# Side-chain swaps in a minibinder against TolA

The target was the cell envelope integrity protein TolA from Escherichia coli.

Target sequence: CMVKLKNIIKILLIISTPAMAINNAKVITHKDIGKDINNYAKKIKESIEINMEDTAKYRGKTCTIRIKIRENGSLIYAREEGGNRELCKSAIKAIKKSELPEPPSKEVYEVFKNAPLDFKP

Starting binder sequence: QSDLDIIIRLRFDPKEFEKNRETVKSIFEEYYKSHPEVSEDERKFYFDKAGKKGVTFEIDSDGNISFEIGQ

The predicted pose of the binder on its target:
Amino acid sequence: CMVKLKNIIKILLIISTPAMAINNAKVITHKDIGKDINNYAKKIKESIEINMEDTAKYRGKTCTIRIKIRENGSLIYAREEGGNRELCKSAIKAIKKSELPEPPSKEVYEVFKNAPLDFKP
Amino acid sequence: QSDLDIIIRLRFDPKEFEKNRETVKSIFEEYYKSHPEVSEDERKFYFDKAGKKGVTFEIDSDGNISFEIGQ
Repeated sequence: CMVKLKNIIKILLIISTPAMAINNAKVITHKDIGKDINNYAKKIKESIEINMEDTAKYRGKTCTIRIKIRENGSLIYAREEGGNRELCKSAIKAIKKSELPEPPSKEVYEVFKNAPLDFKP
Repeated sequence: QSDLDIIIRLRFDPKEFEKNRETVKSIFEEYYKSHPEVSEDERKFYFDKAGKKGVTFEIDSDGNISFEIGQ
């Protein structure tokens, strides 16, 4: 008798709670441009990494490449700005092979449209 | 993946900071999600100083954000 009553009360409280959690999820998705920037940066890095060759050969070297992209993410150019020349040649080759993702918004595009990338194998 | 670090630098000199004020604020907020120990007074100080001297954000291969003021 006591066990049935406790279980019924727990079930009713659980049923009334889920509706409140749904409202919180909507607010998070519309105001987080910083998260979008962070995620887009990761996607750019992932797209380039899969095309990098011989990274162990350049361990301890560095290279800075500036990329310029269109609103759809396609590469306009990749330009060496400094570092080990051979690593930089390898990095530019990898970037040119990459299919860079489309920025998720104009705000994110504006941040990344002309950005330096540092390569540190 | 851990053998190569590709770091993206996002530079906002004072002029670019003003053009992108809300975006810069949002990047700082993303940083503070993993740095809750930074007080509201410190956050205001960093934002104000970034506006005067400029700020550079770095996003590493693991998605960690760091920043440097005065760049």

All structures and effects on binding came from computational prediction, and none was confirmed by experiment.

## Trial 1: D5→H, R9→Q, D62→N

D5→H, R9→Q and D62→N were predicted to impair binding relative to the starting design, which remained the reference (the best design so far). In the binder's first strand, H5 kept the backbone pairing with target K120, but Q9 replaced a salt bridge to target D118 with a hydrogen bond. Binder R11 also came near the like-charged target R66, so less favorable electrostatics may explain the loss. Loop residue 62 stayed peripheral.

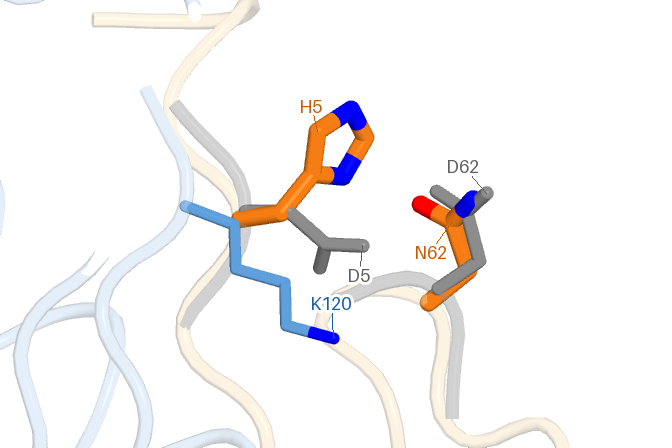
D5→H and D62→N with target K120, showing old side chains in gray, new ones in orange and target residues in blue. Dashes in these pictures mark polar contacts in a single prediction; the discussion ignores those that don't recur across predictions.

## Trial 2: D5→N, I59→F

D5→N with I59→F left predicted binding essentially unchanged, and neither was kept. N5 still paired with target K120 through its backbone. In the second strand, F59 retained packing on target N38 and A41 and reached I37, but lost a backbone hydrogen bond to K45, possibly an even trade.

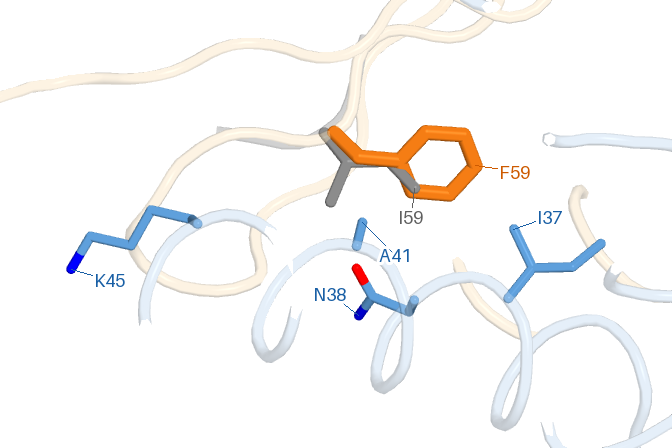
I59→F with target I37, N38, A41 and K45.

## Trial 3: I6→Q, S26→D

I6→Q and S26→D produced a large predicted loss and were discarded. Binder I6 had packed on target K45, I48 and F119. Glutamine hydrogen-bonded to the K45 backbone but left I48, probably a poor exchange on a largely hydrophobic surface. In the binder's helix, D26 lost the serine's hydrogen bond to target G34, which may also have contributed.

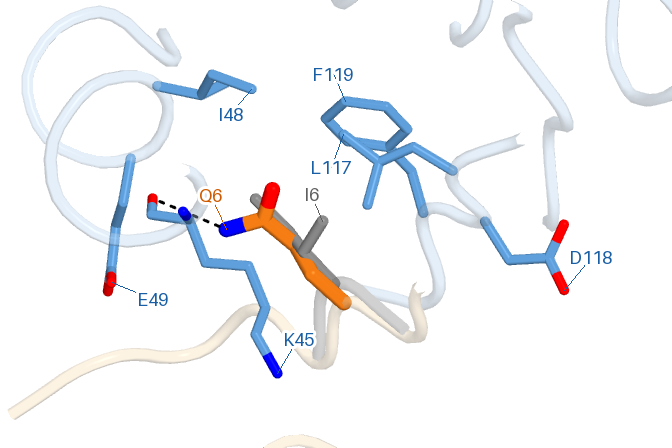
I6→Q with target residues including K45, I48 and F119.

## Trial 4: D3→N, L4→Y, F12→H

Together, D3→N, L4→Y and F12→H were predicted to impair binding severely, so the reference stood. In the N-terminal loop, N3 packed on target T55, and Y4 added target L87 and F119 to the leucine's partners M52, T55 and P121. H12 lost only a marginal contact with target V111. These contacts did not explain so large a loss.

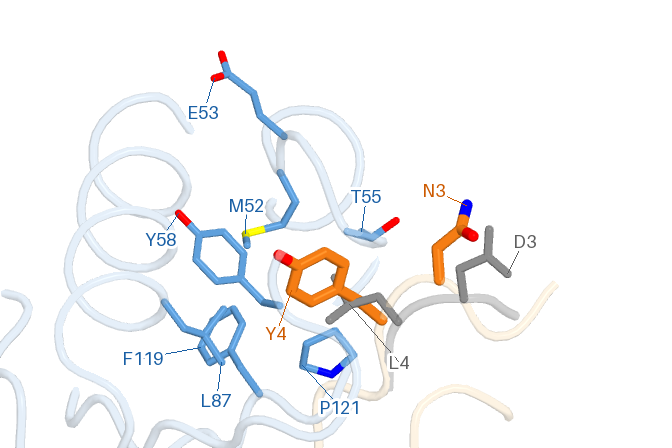
L4→Y and D3→N with target residues including M52, T55, L87, F119 and P121.

## Trial 5: N20→H, G63→V

N20→H with G63→V gave a predicted gain, and this design became the reference. Helix residue 20, previously without a stable contact, now grazed target E110. In the third strand, V63 kept the backbone hydrogen bond to target N38 and added packing on N38 and K42, which glycine had no side chain to supply. Either swap could have been responsible.

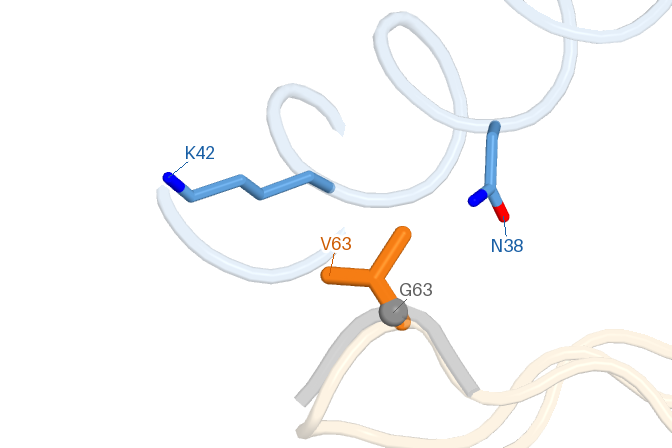
G63→V with target N38 and K42.

## Trial 6: I8→W, I59→M

A large predicted loss followed I8→W and I59→M, and both were dropped. Binder I8 had sat among target A41, I44, K45, F112 and L117. Tryptophan hydrogen-bonded to the A41 backbone and reached A115 but left K45, while M59 gained target I37 and gave up N38 and K45. Contacts along the binder's helix shifted too, suggesting that the bulky indole may have disturbed the overall fit.

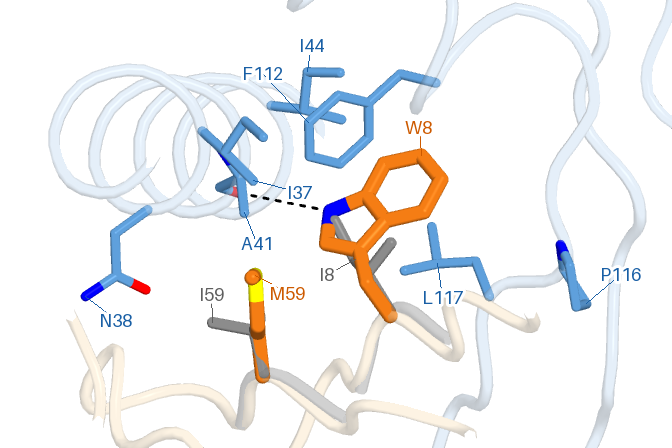
I8→W and I59→M with target residues including I37, A41, I44, F112 and L117.

## Trial 7: I6→M, E30→T

I6→M and E30→T were predicted to impair binding and were not retained. M6 kept the isoleucine's partners and added target I44. In the helix, T30 relieved a like-charge approach to target D32 but lost packing on K35, and binder I59 slipped off target N38. The lost packing, or methionine's greater flexibility, may have outweighed the additions.

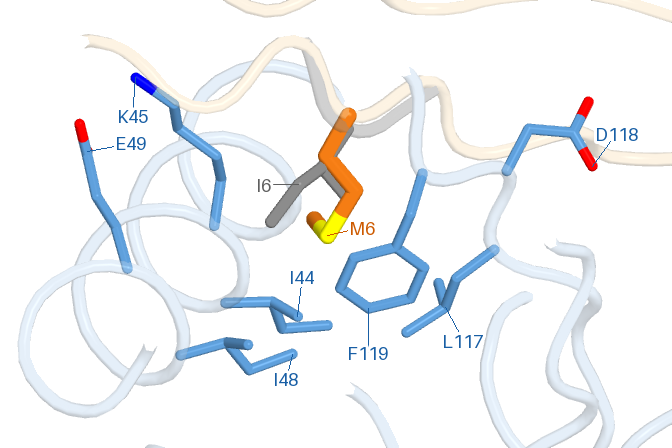
I6→M with target residues including I44, K45, I48 and F119.

## Trial 8: Q1→N, D3→G, V63→G

Q1→N, D3→G and V63→G made no appreciable difference to predicted binding, and the reference was kept. Binder residues 1 and 3 lay only at the fringe of the interface. G63 lost the valine's packing on target N38 and K42 but preserved the backbone hydrogen bond, suggesting that this packing was dispensable.

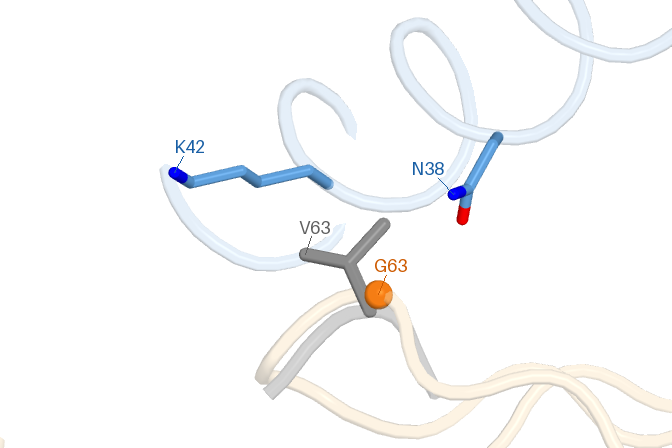
V63→G with target N38 and K42.

## Trial 9: D3→G, R11→E, V63→G

D3→G, R11→E and V63→G were predicted to improve binding. G3 and G63 behaved as in trial 8, which pointed to the first-strand swap as the likely cause. Binder R11 had made no stable contact, whereas E11 formed a salt bridge with target R66 and packed on P116, putting a complementary charge beside the target's arginine. The new reference carried G3, E11 and H20, with glycine restored at 63.

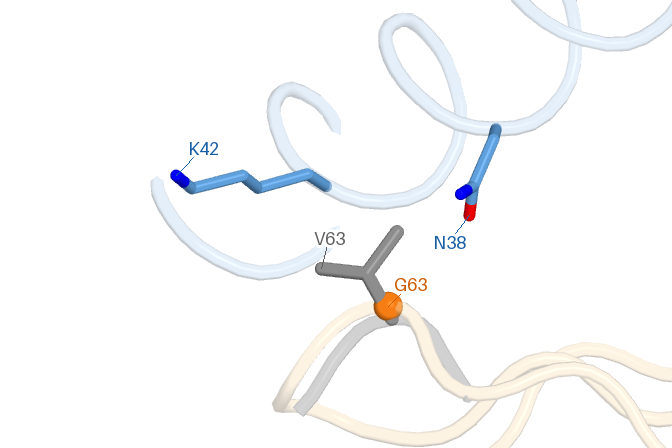
V63→G with target N38 and K42.

## Trial 10: G3→D, E11→P

Predicted binding held steady with G3→D and E11→P, which were not adopted. Binder residue 3 stayed marginal, while P11 lost the salt bridge to target R66 and only brushed P116. The earlier gain may therefore have owed more to removing the binder's arginine than to forming the bridge.

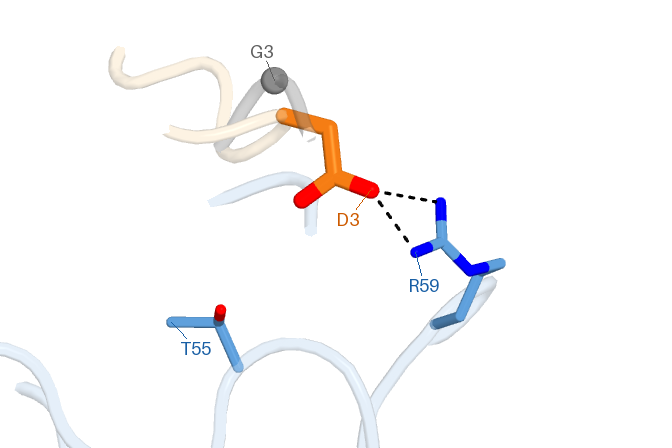
G3→D with target T55 and R59.

## Trial 11: E58→K, G70→H

E58→K and G70→H yielded a predicted gain, and both entered the reference. In the second strand, E58 had lain close to target D118, another acid. Neither K58 nor the C-terminal H70 made a stable target contact. Relief of charge repulsion was the likeliest explanation, although the swaps were not tested separately.

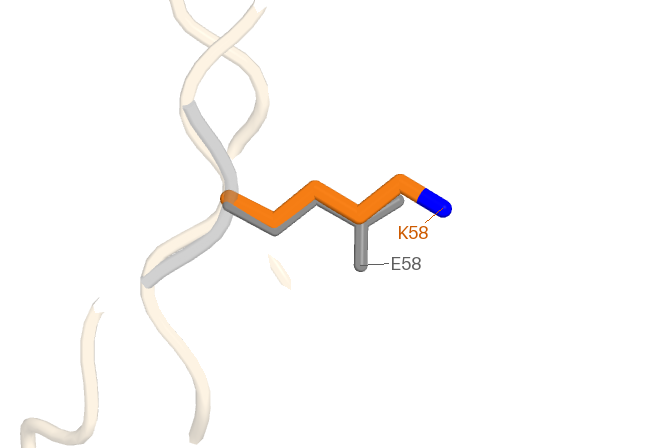
E58→K, with no target residue close enough to be drawn.

## Trial 12: D5→E, I65→D

D5→E with I65→D was neutral for predicted binding and was set aside. E5 kept its backbone pairing with target K120 and also packed on it. In the third strand, D65 lost the isoleucine's contact with target N38, as did binder I59 and G63. The contacts around N38 thus appeared expendable, at least in this combination.

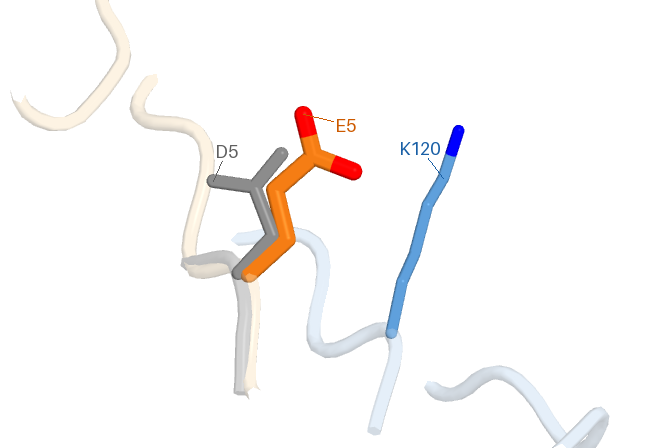
D5→E with target K120.

## Trial 13: I7→S, K33→I, I59→V

I7→S, K33→I and I59→V led to a predicted loss, leaving the reference in place. S7 kept its backbone pairing with target D118 but no longer packed on K120. In the helix, the swap at 33 removed a salt bridge to target D32, and the shorter V59 lost target N38. Each swap removed a contact, so the cost could not be assigned to one.

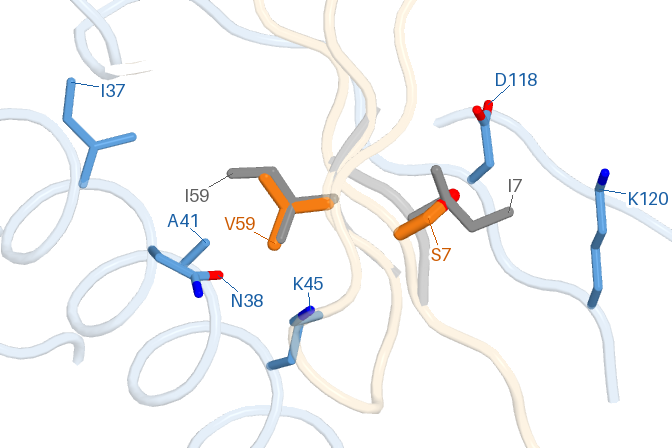
I59→V and I7→S with target residues including N38, A41, D118 and K120.

## Trial 14: I8→S, F12→E

I8→S and F12→E were predicted to impair binding sharply and were rejected. The small, polar S8 only skimmed target F112, P116 and L117, probably leaving the isoleucine's hydrophobic pocket underfilled. E12 also gave up the phenylalanine's packing on target V111. Both swaps stripped nonpolar surface from the first strand.

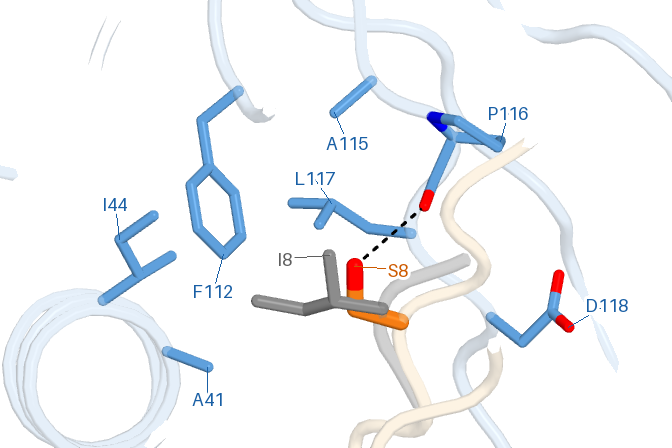
I8→S with target residues including A41, I44, F112 and L117.

## Trial 15: R9→K, I59→W

R9→K with I59→W resulted in a predicted loss, and neither was carried forward. K9 preserved the pairing with target P116 and the salt bridge to D118. W59 reached target I37 and hydrogen-bonded to N38, but the backbone bonds from binder 59 to target K45 and from binder G63 to target N38 disappeared. Tryptophan may have been too bulky, or lysine an imperfect substitute for arginine.

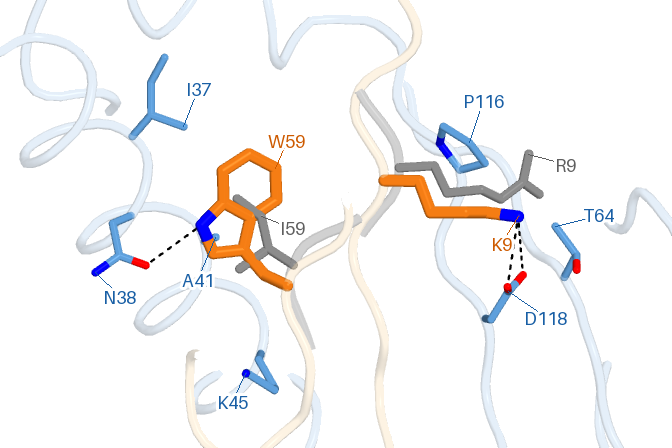
R9→K and I59→W with target residues including I37, N38, K45, P116 and D118.

## Trial 16: Q1→H, K19→N, T23→L

Q1→H, K19→N and T23→L caused a large predicted loss and were discarded. H1 made no stable contact, and N19 removed a like-charge approach to target K113. In the helix, T23 had packed only on target I33, whereas leucine also reached I37, E107 and V111. Binder S26 lost its hydrogen bond to target G34, so the larger side chain may have displaced the helix.

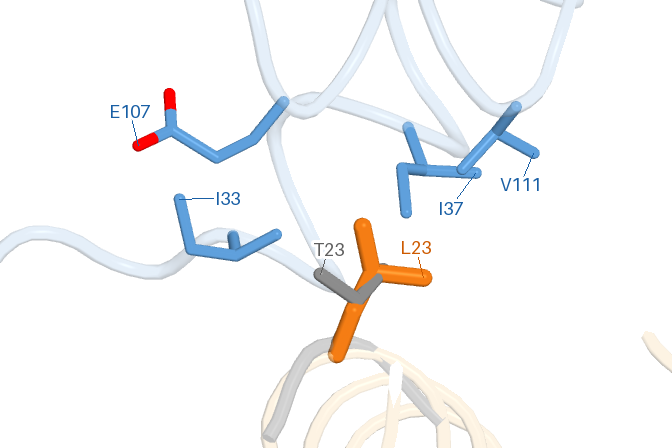
T23→L with target I33, I37, E107 and V111.

## Trial 17: E11→D, T23→I

E11→D and T23→I were predicted to impair binding, and the reference was retained. The shorter D11 lost the salt bridge to target R66, although trial 10 had tolerated that. Binder I23 extended to target E107 and V111, while binder F12 left V111 and S26 again lost its bond to target G34. Crowding at position 23 was a plausible cause.

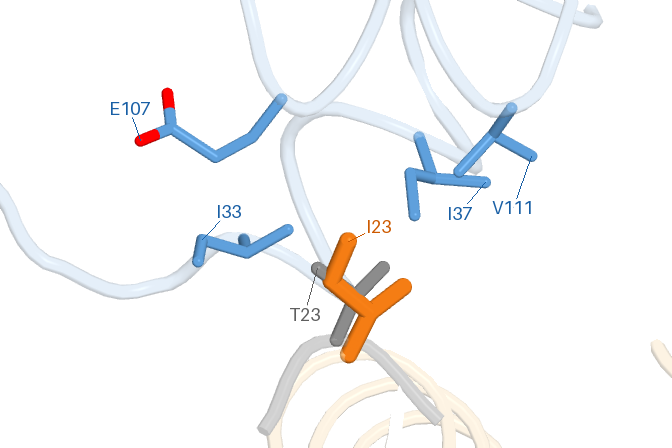
T23→I with target I33, I37, E107 and V111.

## Trial 18: I59→D, I65→F

With I59→D and I65→F, predicted binding stayed about level, and neither was kept. D59 traded packing on target N38 and A41 for a salt bridge with K45. F65 spread from target N38 onto I37, A41 and F112, perhaps covering the vacated surface. The hydrogen bond from binder S26 to target G34 was lost here too, so its absence did not always bring a net penalty.

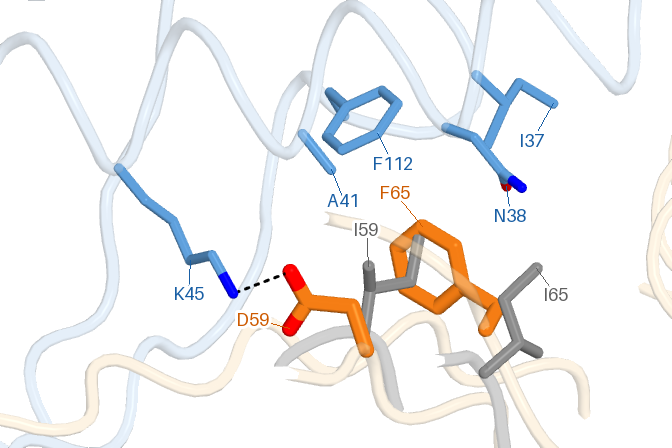
I59→D and I65→F with target I37, N38, A41, K45 and F112.

## Final design

The best design was the reference from trial 11, which carried D3→G, R11→E, N20→H, E58→K and G70→H. It showed a large predicted gain over the start, and its interface was modelled with confidence.

Final binder sequence: QSGLDIIIRLEFDPKEFEKHRETVKSIFEEYYKSHPEVSEDERKFYFDKAGKKGVTFKIDSDGNISFEIHQ

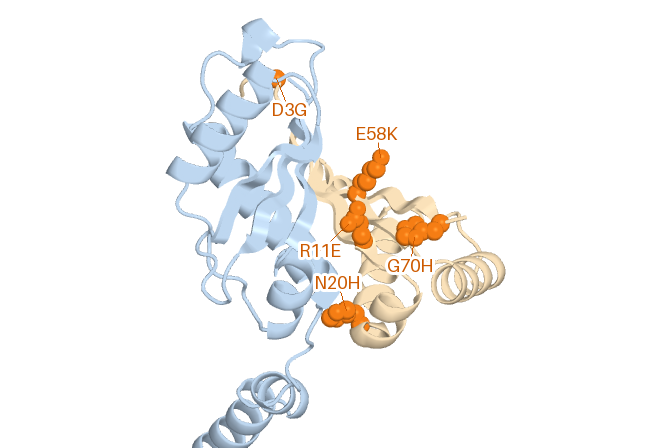
The final complex, with the target in pale blue, the binder in pale orange and side chains that differ from the start as orange spheres.

## What the predictions favor against TolA

The predictions favored a binder strand whose residues 5, 7 and 9 paired through the backbone with target K120, D118 and P116. Medium-sized aliphatic side chains supplied the packing: L4 on target M52, F119 and P121, I6 on I48 and F119, I7 on K120, I8 among A41, I44, F112 and L117, and L10 on V111 and F112. Binder F12 added contact with target V111. Designs that replaced L4, I6, I7, I8 or F12 all showed predicted losses, though always alongside other swaps, and L10 went untested.

Around this core, the favored charges were arginine at binder 9 for target D118, glutamate rather than arginine at 11 near target R66, and lysine rather than glutamate at 58. The helix kept the small T23 and S26 against target I33, with H20 on target E110 and K33 paired with target D32. Binder positions 3, 5, 63 and 65 were more permissive, and 59 tolerated phenylalanine or aspartate in particular combinations.

The predictions argued against polar or oversized side chains in the hydrophobic core, extra bulk at binder 23, and like charges facing target R66 or D118. Additional contacts alone were no reliable sign of a predicted gain.